# Fitting a minibinder to the strands of a DUF2158 protein

The binder in this study covered a patch of strands and loops on a DUF2158 domain-containing protein. That surface offered isoleucines and a phenylalanine for nonpolar packing, several charged side chains, and backbone groups available for hydrogen bonding.

Target sequence: MSKSARKPIFKIGDIVYLVSGGPAMAVQEPLINTYNEFTGDYYCQWFSGRKHERARFPEESLTATNPKP

Starting binder: NNSANSPAGYRRRVLEQLRLARDAHRDEGAPREDVVIYLRFIVRLARKSPDRRFARRAVTGTERIIAALESGRESDAAVTRRLDRLIRALA

Structure prediction before any mutation:
Amino acid sequence: MSKSARKPIFKIGDIVYLVSGGPAMAVQEPLINTYNEFTGDYYCQWFSGRKHERARFPEESLTATNPKP
Amino acid sequence: NNSANSPAGYRRRVLEQLRLARDAHRDEGAPREDVVIYLRFIVRLARKSPDRRFARRAVTGTERIIAALESGRESDAAVTRRLDRLIRALA
């Protein structure tokens, strides 16, 4: 067990964006493996017009600052 | 204190999420099933607030709106009014 295990920088309910731009998304949960370690991915949700969407994104693709304000 | 884990941080996020759900329902015509999925997430988020009074009010209010949506007995306008009222009450 490594003491340098990766820790998530986003929390449930944080508003995030894809670094390439896109809609505001809510962090639903960071993904944790069976060893209670953060995998580097999050489930996020948003509305695309009228449709509710949910997808998994790596932390590196997300930013807290809207890249296209 | 407006940190993400403070009472103010949870209040901000819950209100923002409620407004997103209300806008999707009212403005985009999101199906009730999709709105319910989103509102259930809001219940989970609200439960994490260290402000127990806020959490209770937000959870109870949101769960009543879920019930209204699932019942099929209330118009979309009536549901929108419930969402608006809850947002004002929690603000």

The 91-residue minibinder met the patch with its first two helices and nearby loops, reaching from target K11, I12 and G13 to target F47, R50 and H52. All structures and binding changes described here were computed, and none was measured. A script made each mutant from the best design so far, called the incumbent.

## 1. A21Q, Y38F and L45F

Predicted affinity fell sharply with A21Q, Y38F and L45F. Binder A21 had grazed target F47, while Y38 had rested against target Q45, F47 and H52, and L45 against target I12 and G13. The mutant could not be placed reliably. Added bulk or the missing tyrosine hydroxyl could have been responsible, but the mutations were not tested separately.

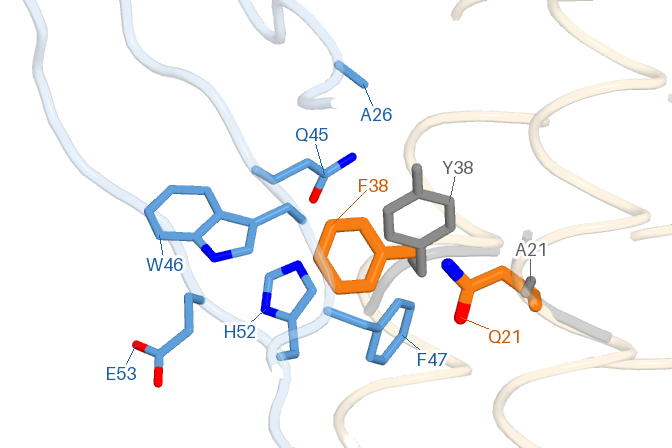
Y38F and A21Q laid onto the incumbent's pose near target Q45, F47 and H52, with old side chains gray, new ones orange and target residues blue. Only one of the repeated predictions is pictured each time, with dashes for its possible hydrogen bonds; a bond that most other predictions lack is treated as absent in the text.

## 2. A4I, V35M and I37V

Together, A4I, V35M and I37V left predicted affinity about the same, and were not kept. Binder position 4, already near target D14, now also brushed K11. M35 gained a faint contact with target F47, and position 37 stayed at the fringe of target H52. These contacts were probably too light to matter.

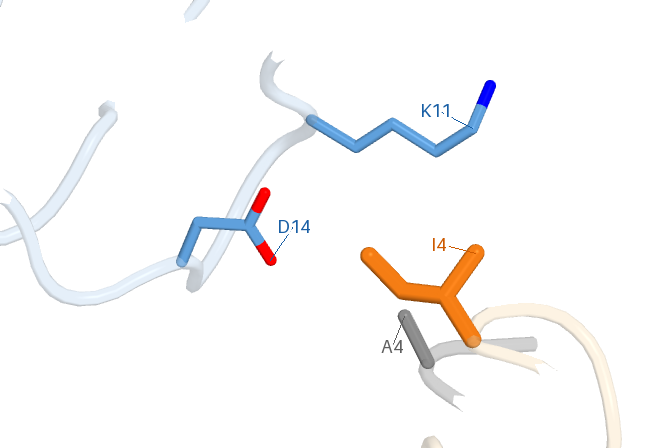
A4I beside target K11 and D14.

## 3. E28D

E28D made little difference to predicted binding, so the incumbent stayed. The shorter acid on helix 1 still met target G49 but no longer reached R50. Binder R13 also lost its salt bridge to target D14, and binder F41 its contact with target A26, suggesting that these were dispensable.

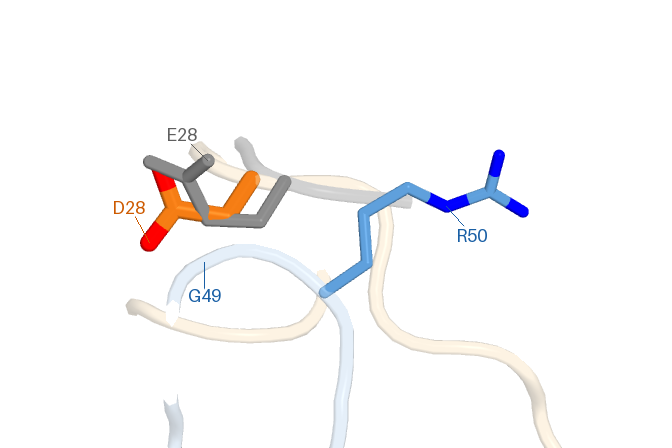
E28D with target G49 and R50.

## 4. A21G, A24L and E28F

The mutant carrying A21G, A24L and E28F was predicted to bind far worse. Both binder alanines had faced target F47, and E28 had lain against target G49 and R50. No dependable bound structure emerged. Glycine may have loosened helix 1, or the larger side chains may have crowded the target.

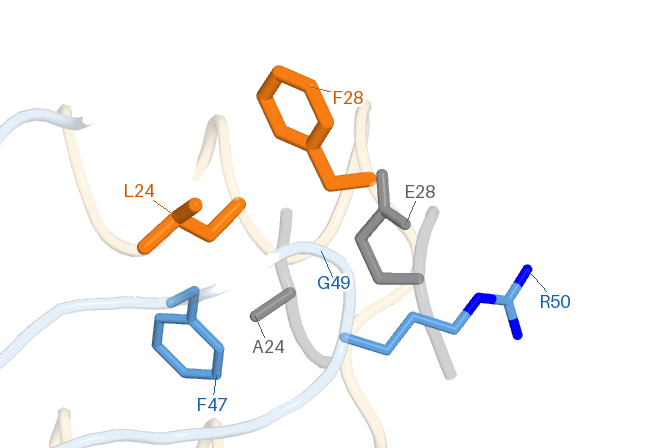
E28F and A24L near target F47, G49 and R50.

## 5. A24S

On its own, A24S was predicted to weaken binding. The binder's alanine had pressed its methyl group against target F47, and with serine the binding arrangement became uncertain. Serine is only a little larger, so the likelier costs were a hydroxyl against a nonpolar ring and a weaker preference for helix.

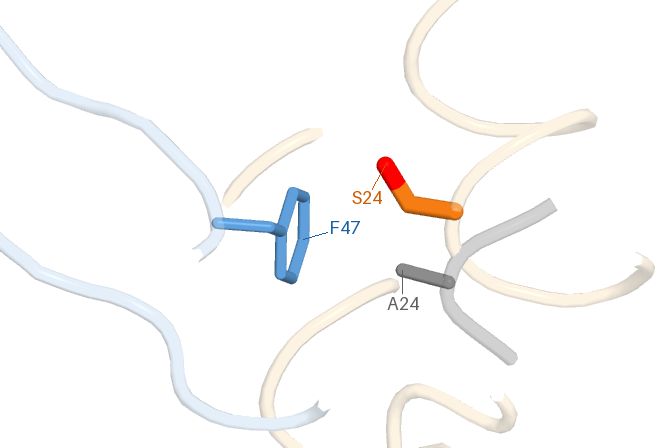
Binder A24S next to target F47.

## 6. V35I

Predicted affinity held steady with V35I, which was not carried forward. Valine on helix 2 had made no consistent target contact, whereas isoleucine reached target F47. The salt bridge from binder R13 to target D14 disappeared, and the extra nonpolar contact brought no net benefit.

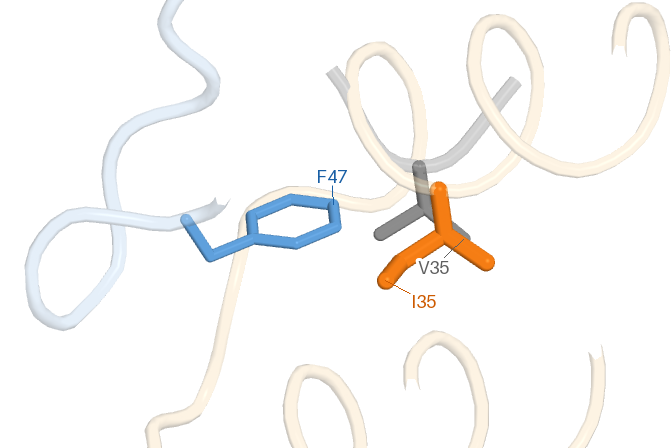
V35I alongside target F47.

## 7. R13N, Q17W and I37L

Combining R13N, Q17W and I37L greatly decreased predicted affinity. Binder R13 had hydrogen-bonded to the backbone of target I12, lain over G13 and paired with D14. Binder Q17 had skimmed target G13, I15 and A26, and I37 had skimmed target H52. The mutant had no trustworthy placement. Asparagine lacks arginine's reach and charge, though the bulky tryptophan was also a plausible culprit.

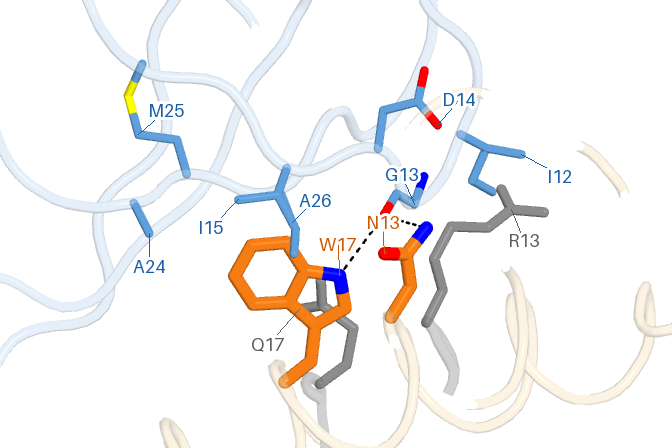
Q17W and R13N near target I12, G13, D14, I15 and A26.

## 8. D34S

Predicted affinity increased with D34S, and this mutant became the incumbent. The aspartate on helix 2 had contacted target H52 and hydrogen-bonded to its backbone. Serine only brushed target F47 and H52, and binder R13 lost its salt bridge, so the contacts did not explain the gain. One possibility is that burying the aspartate's charge had cost more than its hydrogen bond repaid.

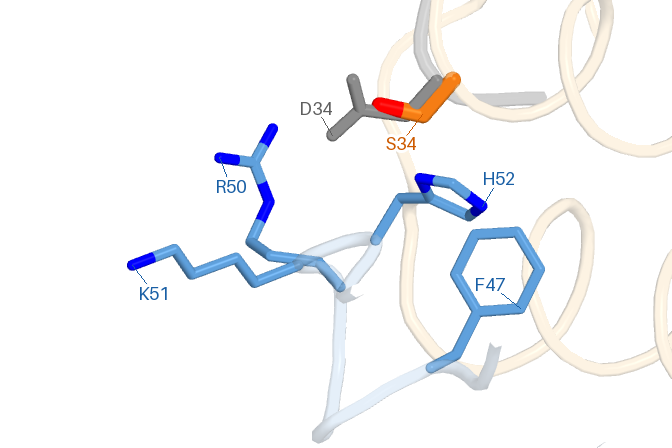
D34S with target F47, R50, K51 and H52.

## 9. L45I

By the model, L45I made the design less likely to bind. Leucine on helix 2 had covered target I12 and G13, while isoleucine, which branches closer to the backbone, kept only G13. Binder R13 regained its salt bridge to target D14 but lost its hydrogen bond to the I12 backbone. Binder E16 gained contact with target I15, and binder A4 left target K11. The looser hold on target I12 may have outweighed those gains.

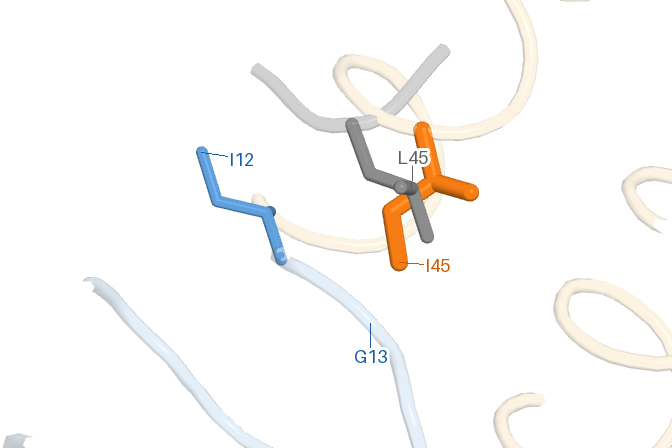
L45I beside target I12 and G13.

## 10. F41V

F41V was predicted to weaken binding severely. From helix 2, the phenylalanine had spanned target I12, A26, Q28 and Q45. With valine, the model found no convincing complex, probably because so short a side chain could not fill the ring's space.

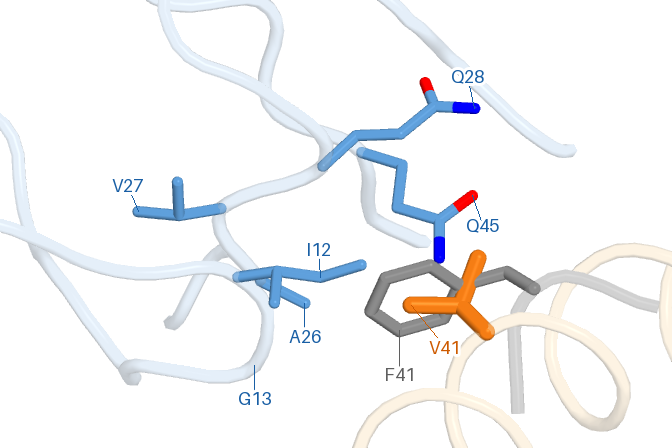
F41V among target I12, A26, Q28 and Q45.

## 11. R13Y

With R13Y, predicted affinity was much lower. Arginine had lain across target G13 and bonded to the I12 backbone, and the tyrosine mutant's position was unresolved. The incumbent already lacked the salt bridge to target D14, so the result pointed toward the backbone bond or the fit of a slender, flexible side chain.

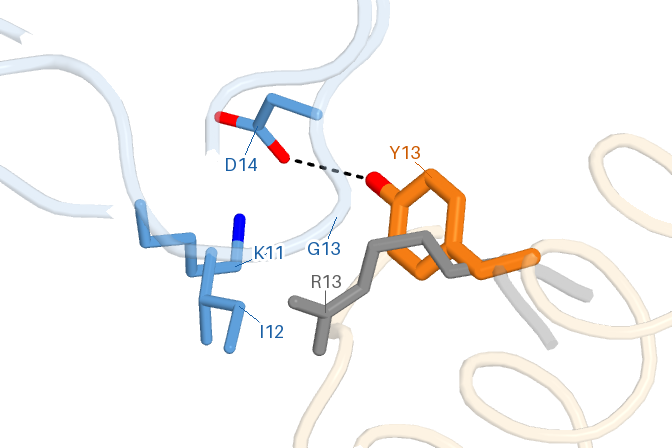
R13Y near target K11, I12, G13 and D14.

## 12. L20R

L20R produced a large increase in predicted affinity and joined D34S in the incumbent. Leucine on helix 1 had scarcely reached target I15. Arginine settled against target I15 and A24 and hydrogen-bonded to that alanine's backbone, while binder E16 also gained contact with target I15. Arginine probably suited the site because its long stem could pack while its tip donated a bond to a backbone carbonyl.

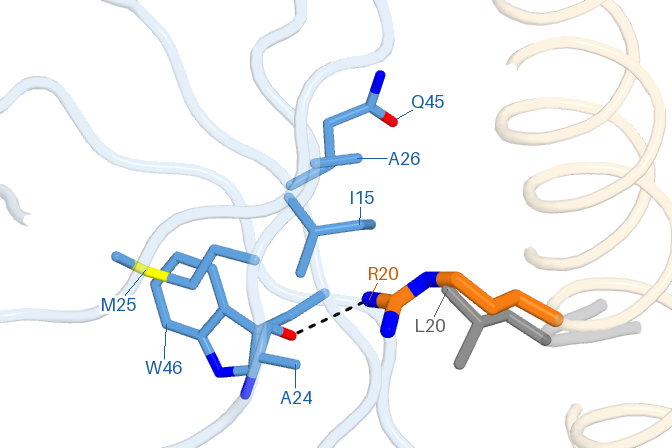
L20R with target I15, A24, M25 and A26.

## 13. F41R

The F41R mutant was predicted to bind far worse. The ring's contacts with target I12, A26, Q28 and Q45 gave way to a complex that could not be modelled with confidence. A long, charged replacement had now fared as poorly as a small, nonpolar one, suggesting a need for both bulk and hydrophobicity.

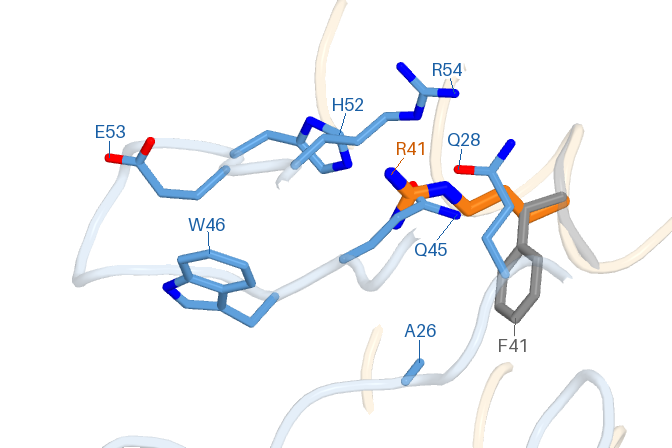
F41R laid onto the incumbent's pose near target A26, Q28 and Q45.

## 14. P31G

P31G left predicted affinity essentially unchanged and was not adopted. The loop proline had leaned on target R50, whereas glycine formed a hydrogen bond with it, backbone to backbone. Binder S34 also bonded to the target R50 backbone and met F47 and K51. However, binder E16, E28 and A30 lost contact with target I15, G49 and R50, respectively, so gains and losses may have cancelled.

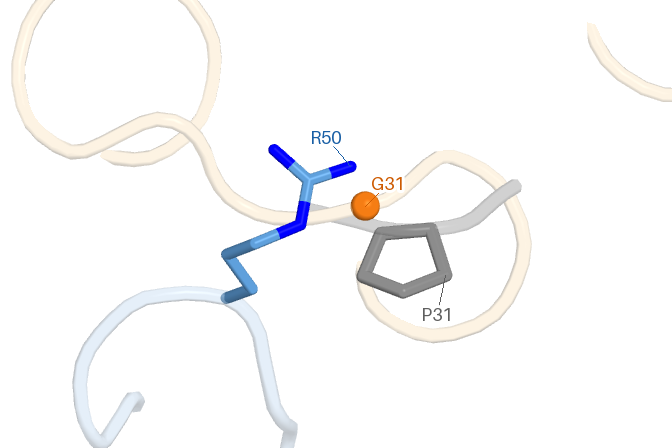
P31G next to target R50.

## 15. N5D, E28Q and K48L

N5D, E28Q and K48L were together predicted to strengthen binding, and all three entered the incumbent. Binder D5 kept the asparagine's contact with target K11 and added a salt bridge to it. Binder Q28 still met target G49, and L48 replaced lysine against target I12, a natural nonpolar pairing. Binder A30 lost contact with target R50. Either the charge pair or the leucine could have helped, but no mutation was isolated.

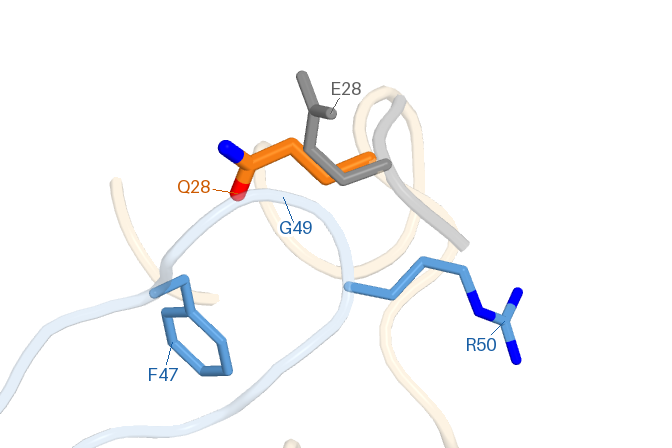
Binder E28Q near target F47, G49 and R50.

## 16. R13H

Predicted affinity decreased steeply with R13H. Histidine preserved the contact with target G13 but lost the hydrogen bond to the I12 backbone, presumably for lack of reach. Binder A4 also left target K11, although binder A30 regained target R50.

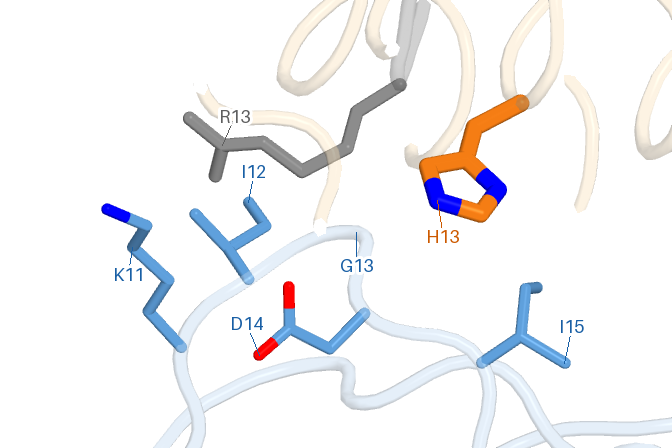
R13H beside target K11, I12, G13 and D14.

## What this target wants from a binder

The best design carried N5D, L20R, E28Q, D34S and K48L. It was predicted to bind far better than the starting binder, with a confidently modelled interface.

Final sequence: NNSADSPAGYRRRVLEQLRRARDAHRDQGAPRESVVIYLRFIVRLARLSPDRRFARRAVTGTERIIAALESGRESDAAVTRRLDRLIRALA

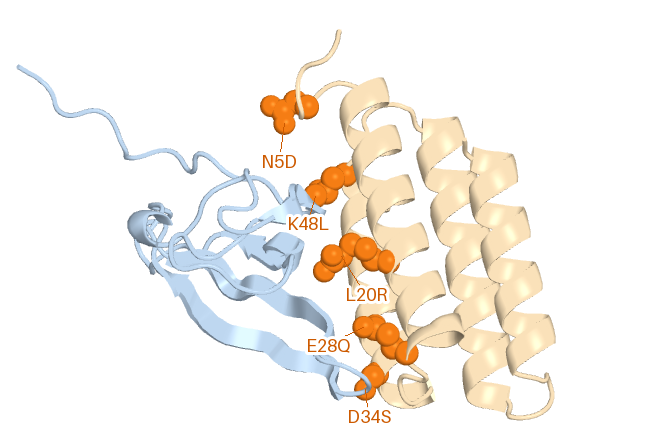
The final complex, with the target pale blue, the binder pale orange and side chains that differ from the start as orange spheres.

The predictions favored long hydrogen-bond donors on helix 1 that reached the target's backbone. Binder R13 bonded to target I12 and binder R20 to target A24, joined in the final complex by binder Q17 at target G13. The salt bridge to target D14 appeared optional.

On helix 2, they favored a broad nonpolar ring at binder position 41, leucine over isoleucine at 45, and serine over aspartate at 34. Binder A24 and Y38 covered target F47, though Y38 was never changed alone. Binder D5, Q28 and L48 were favored as a set.

Extra contacts at binder positions 31 and 35 offered no clear predicted gain. The choices to avoid, by the model, were tyrosine or histidine at binder position 13, serine at 24, and a small or charged side chain at 41.